The target is a DUF488 domain-containing protein from Burkholderiales, and the sequence shown may be just one domain of it. The binder is a nanobody, numbered sequentially along its chain rather than by an antibody scheme.

Target sequence: MSNLGNKRPMISIRRAYEDPSVDDGYRVLVDRLWPRGRSKGSLKLDQWARELAPTDELRKWFAHDPQHWEVFQQRYRSELTEAEKLQLMQLLLANAAGRPITLVYGAKDEQHNQAVVLREVMSKLHLKITKILVAASSAMMAIFHVTPTAAIQLAISELRNSGYARRRICC

Starting nanobody: EVQLQASGGGLVQAGGSLRLSCAASRSISSLNYLGWYRQAPGKQRELVASISSGDMETYPDSVKGRFAISRDNAENTVYLQMNSLKPEDTAVYYCNTVDEDGRDFWGQGTQVTVSS

In silico complex, binder last:
Amino acid sequence: MSNLGNKRPMISIRRAYEDPSVDDGYRVLVDRLWPRGRSKGSLKLDQWARELAPTDELRKWFAHDPQHWEVFQQRYRSELTEAEKLQLMQLLLANAAGRPITLVYGAKDEQHNQAVVLREVMSKLHLKITKILVAASSAMMAIFHVTPTAAIQLAISELRNSGYARRRICC
Amino acid sequence: EVQLQASGGGLVQAGGSLRLSCAASRSISSLNYLGWYRQAPGKQRELVASISSGDMETYPDSVKGRFAISRDNAENTVYLQMNSLKPEDTAVYYCNTVDEDGRDFWGQGTQVTVSS
């Protein structure tokens, strides 16, 4: 039985203190605080999504206590449902432009941290957006007689420009 | 170490505009984060605008479409253009940066007051 190989998930997490991989794609720091002892050059970040990190109140309450993990997840998911956070996650997905996304985090506990929760939330959002883009590209093909690739590129461009966060075009 | 000097605040009528400036004591081109925050009396400090790694600009919904962050690397200055100001924008505004070593630096605040 042949295995066609495992593809890298669209959204992964990686500790800030591990070396970046060429396969990491769009690298986004999701901590409120800069990882101690790491330079900008060593992290190779494409974005610091500081405002997607848990609130200081929630972070301090959690304090990396595994007994608080279930409640932390519930409260952090609730924070991420706010319109501002949704718009930031949508823009992040658009700016990645189809590349894999790696959420970078500093916590020592690799199983009980905010990046685990954020990966889950963003993966579900990614699937929802993908369904919307496919539907939109199909309508564009029917109306404007464009190729599937062109219609998808146009829909991605429109989604990318709709949020309140945007990539600054160079000087 | 980075010293930040914010200026440009003042009193303005609703619907008006202001441009805040934040002069840095060193080159800003290599800094990890450039941001503007505000704090109204009795409220927590909140993000108004930022430029992060990859030149990604971020704005909360409360200012989207009205405020614009920019920088001038030659002048080592970060700006916040504020248009269509509302009384709710009244606050002390602070600029913030993070250097290459991950250290946070904050400017002195500048008061913005928007009258009805």

The site on the target combines loop residues W34, L45, D46, Q47 and W48, helical residues K40, R50, E51, E84, Q87, L88, L91 and N95, and Y26 on a strand. It offers aromatic surfaces alongside charges of both signs. Every structure and outcome here is computed, and none has been confirmed by experiment.

Each mutant changes one binder residue in the best design so far and is compared with that design.

## Position 55

Problem. Does D to W at position 55, in CDR2, make this nanobody a better predicted binder?

Solution. No, a worse one. The binder's D55 has no consistent contact with the target, and with tryptophan there the complex cannot be modelled reliably. No lost contact explains this, though a bulky ring may be hard to accommodate. We keep aspartate.

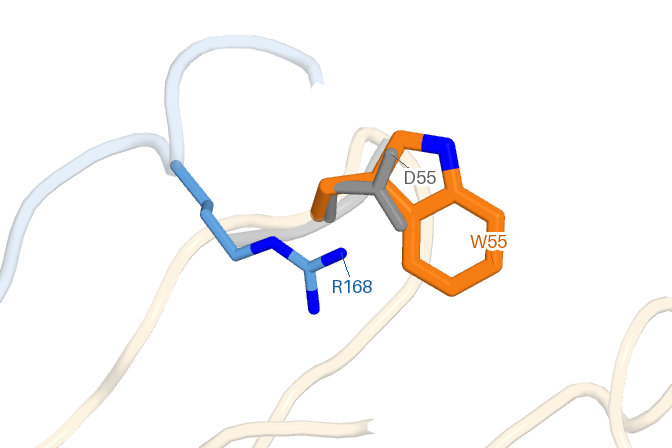
D to W at position 55, overlaid on the earlier pose near target R168, with the old side chain gray, the new one orange and target residues blue. The close-ups each come from a single predicted structure, whose polar contacts are dashed; the description keeps to bonds found in a majority of the models.

## Position 52

Problem. If we change S to T at position 52, in CDR2, would you expect stronger or weaker binding?

Solution. Weaker, the prediction says. The binder's S52 rests against target W48 and hydrogen-bonds to its backbone, whereas the threonine mutant has no dependable pose. Threonine still has a hydroxyl, so its extra methyl group may be what crowds this close fit. Serine stays.

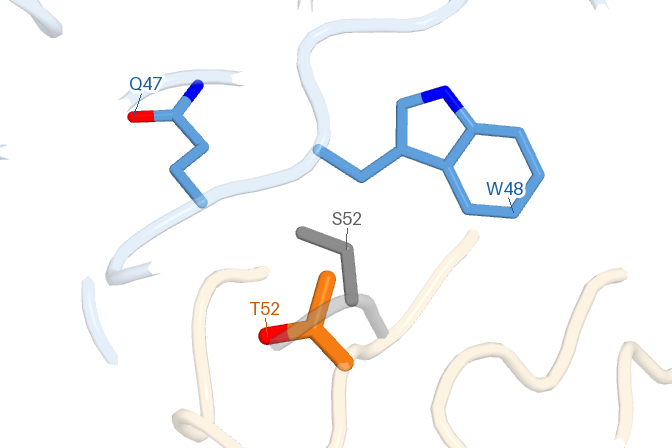
S to T at position 52, overlaid on the earlier pose beside target Q47 and W48.

## Position 56

Problem. How does M to S at position 56, in CDR2, look for binding?

Solution. Promising: predicted binding improves greatly. Both methionine and serine lie against target Q47, so the contacts alone do not account for the gain. A small polar side chain may suit that glutamine better than a long, flexible, hydrophobic one. This mutant becomes the best design so far.

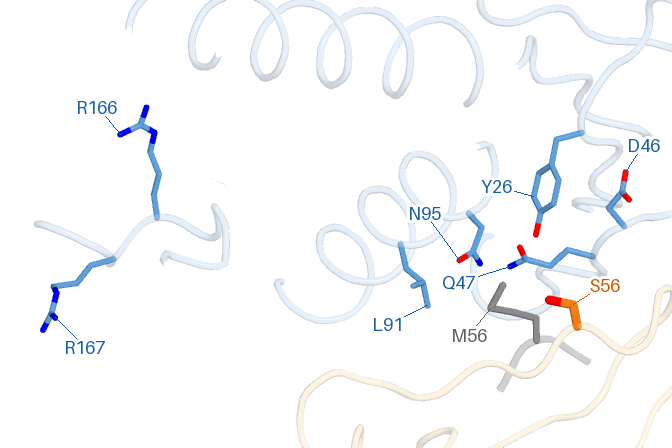
M to S at position 56, with target Y26, D46, Q47, L91, N95, R166 and R167.

## Position 33

Problem. May I ask whether Y to W at position 33, in CDR1, is bad news for binding?

Solution. Yes, the prediction is very bad news. The binder's Y33 lies against target W48 and R50; tryptophan touches W34 and W48 instead, and the whole pose shifts. Binder N32 and V98 gain contact with target S39 and W34, respectively, and binder E46 moves away from the like charge of target E84. But binder Y37 loses both its hydrogen bond and its packing with target E51, which plausibly outweighs those gains. We retain tyrosine.

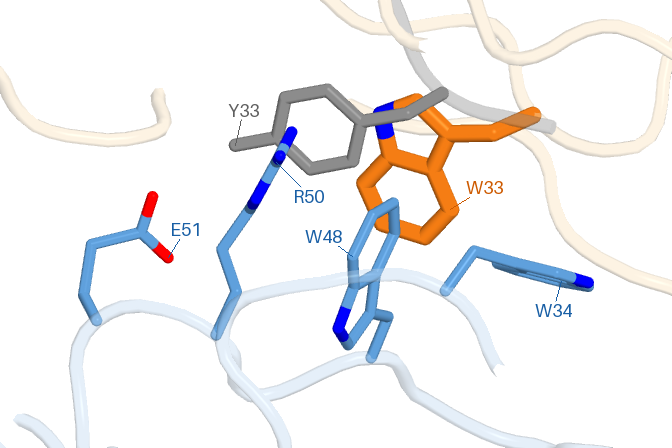
Y to W at position 33, with target W34, W48, R50 and E51.

## Position 98

Problem. Is V to A at position 98, in CDR3, likely to strengthen binding?

Solution. No, it is predicted to weaken it greatly. Alanine still touches target W48, as valine does, but offers less hydrophobic surface to the ring, which may loosen the fit. Elsewhere, binder Y33 gains a hydrogen bond to target E51, while the backbone of binder L31 loses one to target K40. Valine remains.

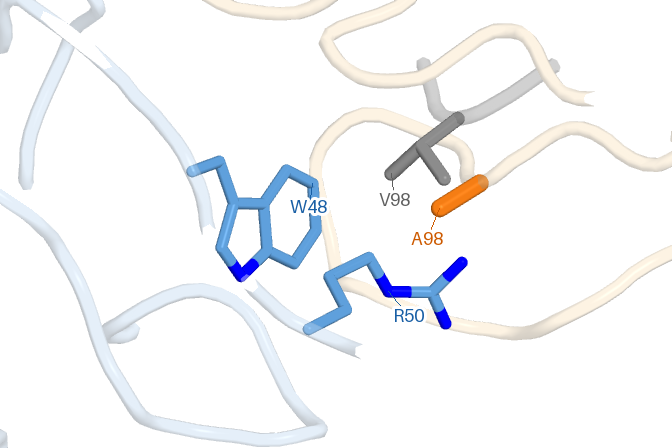
V to A at position 98, beside target W48 and R50.

## Position 58

Problem. Does T to G at position 58, in CDR2, give us a better binder?

Solution. No, a much worse one in the prediction. The binder's T58 only grazes target Q47, L88 and L91, yet with glycine no convincing pose emerges. Such light contacts hardly explain the loss; perhaps glycine makes this stretch of backbone too flexible. We keep threonine.

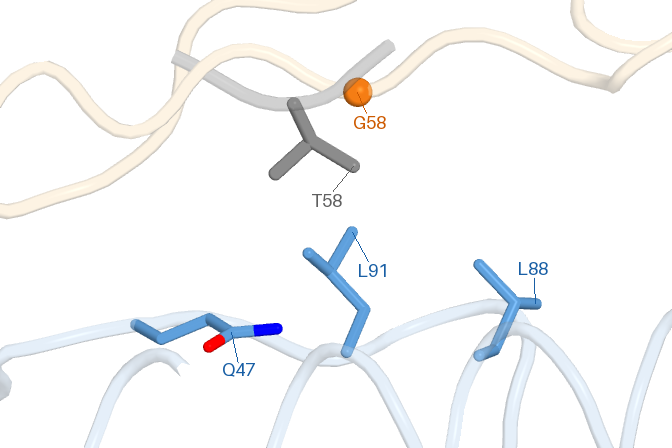
T to G at position 58, with target Q47, L88 and L91.

## Position 31

Problem. With L to F at position 31, in CDR1, would you call the result a stronger or weaker binder?

Solution. Stronger, as modelled. Either residue hydrogen-bonds to target K40 through its backbone, and the new ring adds no contact with the target. The gain is therefore unexplained, although phenylalanine might help support the loop. The best design so far now carries F31 and S56.

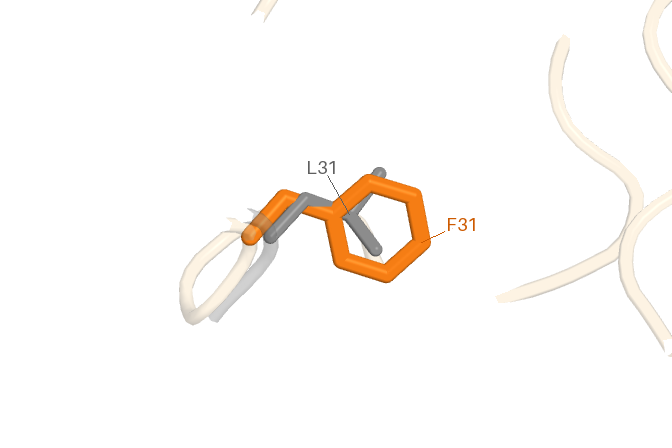
L to F at position 31, with no target residue close enough to be drawn.

## Position 33 again

Problem. Now that the binder has F31, how does Y to W at position 33 look?

Solution. Unremarkable, with predicted binding about the same. This time tryptophan lies against target W48 and R50, just as tyrosine does. The same mutation can thus fare differently when a nearby residue changes, apparently according to whether the pose holds. With nothing gained, tyrosine stays.

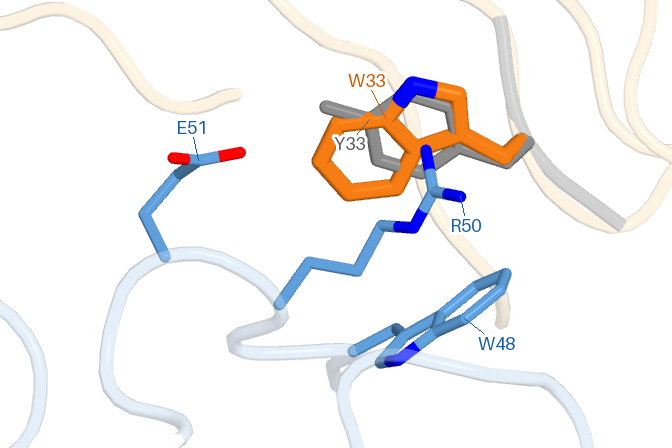
Y to W at position 33, with target W48, R50 and E51.

## Position 98 again

Problem. And is V to A at position 98 bad news for the binder that carries F31?

Solution. Yes, predicted binding again falls sharply. Alanine keeps contact with target W48. Binder N32 now touches target K40, and binder Y33 and S56 gain hydrogen bonds to target E51 and Y26, respectively, while F31 loses its backbone bond to K40. New contacts do not guarantee improvement: these seem unable to make up for a thinner cover on W48. We keep valine.

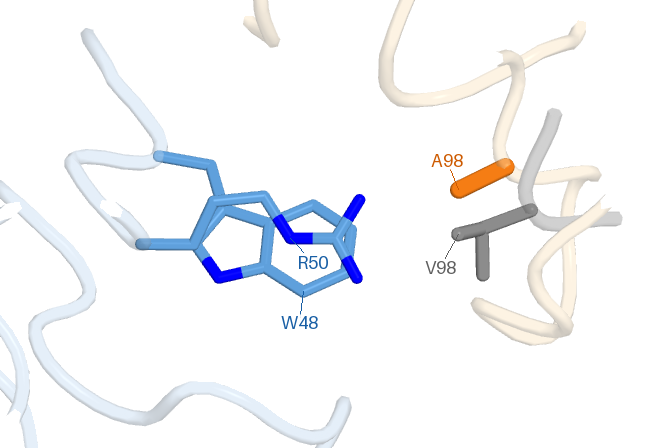
V to A at position 98, next to target W48 and R50.

## Serine at position 33

Problem. Is Y to S at position 33 likely to strengthen binding?

Solution. No, a large loss is predicted. Tyrosine spans target W48 and R50, whereas the serine mutant cannot be placed with confidence. Both side chains have a hydroxyl, so the missing ring is the likely cause: aromatic rings pair well with tryptophan and with the flat, charged end of arginine. The mutation is dropped.

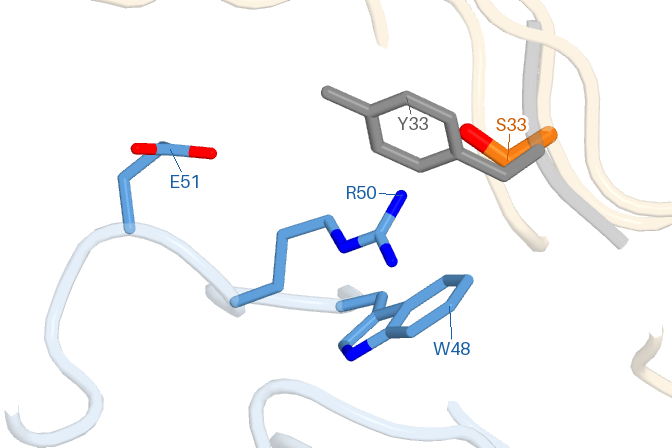
Y to S at position 33, with target W48, R50 and E51.

## Isoleucine at position 98

Problem. Does V to I at position 98 make a better binder?

Solution. No, the predicted binder is far worse. Valine sits against target W48, but one added carbon leaves the complex without a reliable pose. Since the smaller alanine also fares badly, we can infer a space closely matched to valine, which we retain.

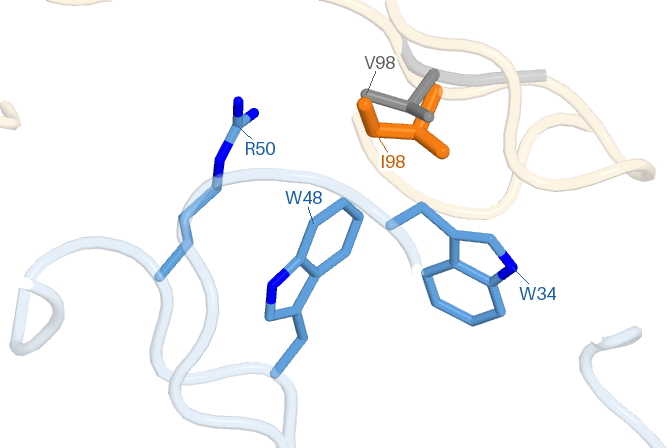
V to I at position 98, with target W34, W48 and R50.

## Position 32

Problem. If we make N to L at position 32, in CDR1, is the binder stronger or weaker?

Solution. Neither; predicted binding is comparable. Asparagine touches target W34, and leucine touches both W34 and K40, but binder F31 loses its backbone hydrogen bond to K40. Added hydrophobic packing may roughly offset the lost bond. Asparagine stays.

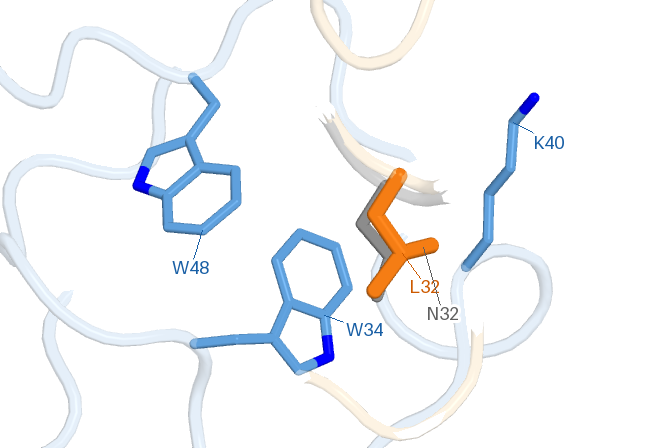
N to L at position 32, with target W34, K40 and W48.

## Aspartate at position 33

Problem. How does Y to D at position 33 look for binding?

Solution. Poor; predicted binding deteriorates severely. Tyrosine's contacts with target W48 and R50 give way to an uncertain pose. Aspartate could in principle pair with R50, but it cannot cover W48 as a ring does, and target E51 nearby may repel it. We keep tyrosine.

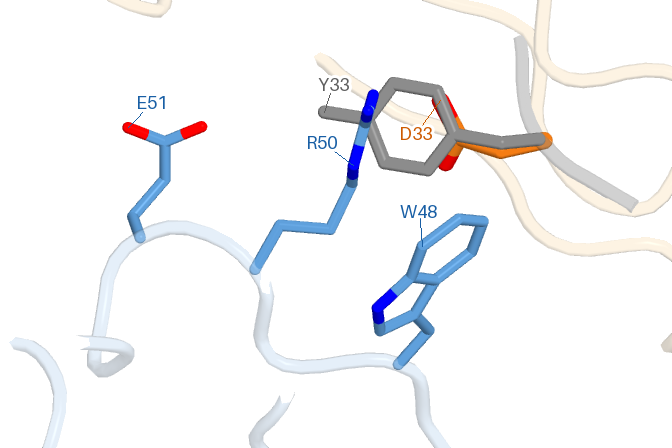
Y to D at position 33, overlaid on the earlier pose beside target W48, R50 and E51.

## Glutamate at position 33

Problem. Would Y to E at position 33 be bad news for binding?

Solution. Yes, very bad news in the prediction. Glutamate reaches farther than aspartate, yet it too yields no trustworthy pose in place of tyrosine's packing with target W48 and R50. Taken together, these substitutions suggest that the position needs an aromatic face, for which charge is no substitute. Tyrosine remains.

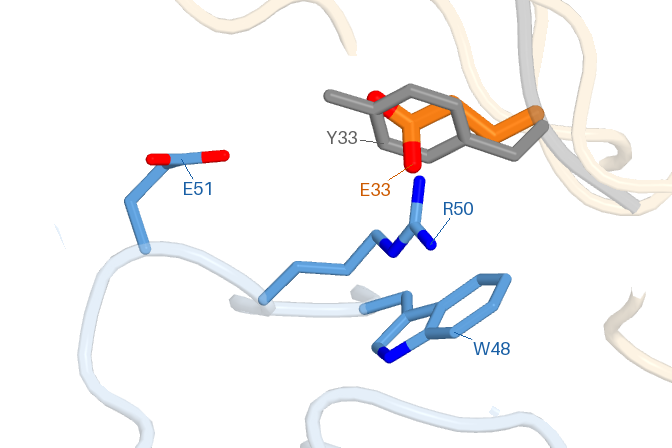
Y to E at position 33, overlaid on the earlier pose beside target W48, R50 and E51.

## Position 104

Problem. Is D to N at position 104, in CDR3, likely to strengthen binding?

Solution. No, it is expected to weaken it greatly. The binder's D104 forms a salt bridge with target R50, while asparagine makes only a hydrogen bond to it. The two side chains are nearly the same shape, so the loss points to the negative charge itself. We keep aspartate.

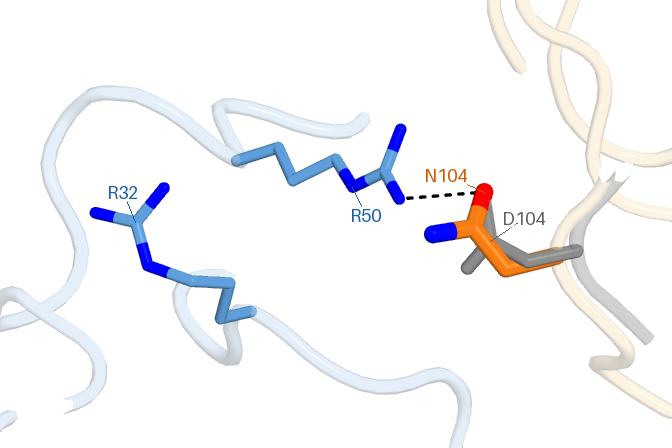
D to N at position 104, with target R32 and R50.

## Position 57

Problem. Does E to I at position 57, in CDR2, make this a better binder?

Solution. Yes, it is predicted to. Neither glutamate nor isoleucine keeps up a contact with the target, so the contacts leave the gain unexplained. Removing a charge, or steadying the backbone with a branched side chain, might help indirectly. This mutation is carried forward.

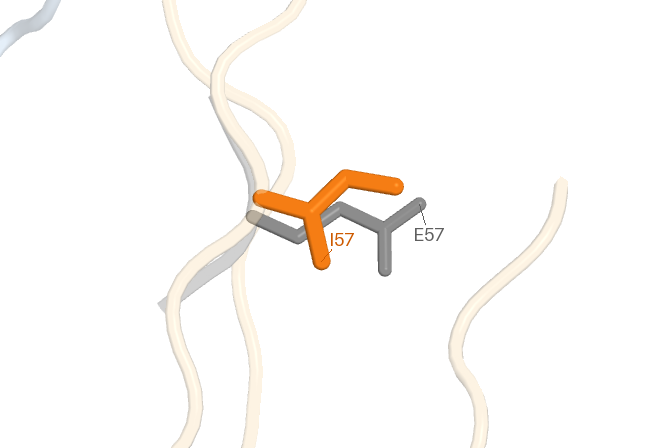
E to I at position 57, with no target residue close enough to be drawn.

## What this target wants

The best design overall combines L to F at position 31, M to S at position 56 and E to I at position 57. It is predicted to bind far better than the starting nanobody, with a confidently modelled interface.

Final nanobody: EVQLQASGGGLVQAGGSLRLSCAASRSISSFNYLGWYRQAPGKQRELVASISSGDSITYPDSVKGRFAISRDNAENTVYLQMNSLKPEDTAVYYCNTVDEDGRDFWGQGTQVTVSS

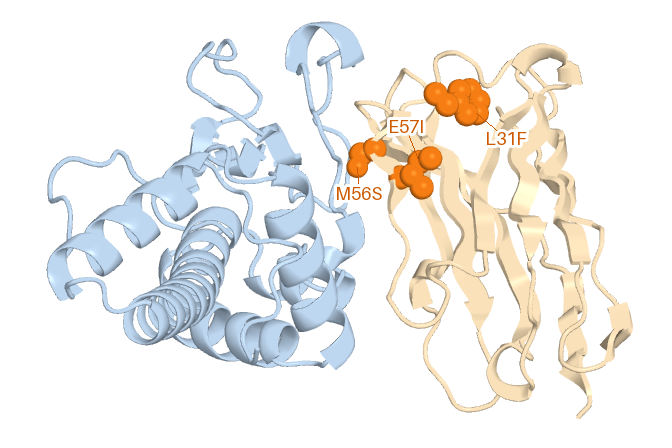
The final complex, with the target pale blue, the binder pale orange and the side chains that differ from the start as orange spheres.

The predictions favor a close fit around target W48 and R50. On the binder, that means an aromatic residue at 33, most dependably tyrosine, valine at 98, serine at 52 to reach the W48 backbone, and a negative charge at 104 to pair with R50. Binder N96 also hydrogen-bonds to R50, and framework Y37 and D61 to target E51 and Q87, respectively, though these positions are untested.

Around that core, the predictions favor a small polar serine at binder position 56, against target Q47, along with phenylalanine at 31 and isoleucine at 57, whose benefits appear indirect. Position 32 accepts asparagine or leucine. They argue against small or acidic residues at 33, shrinking or enlarging valine 98, threonine at 52, tryptophan at 55, glycine at 58, and removing the charge at 104.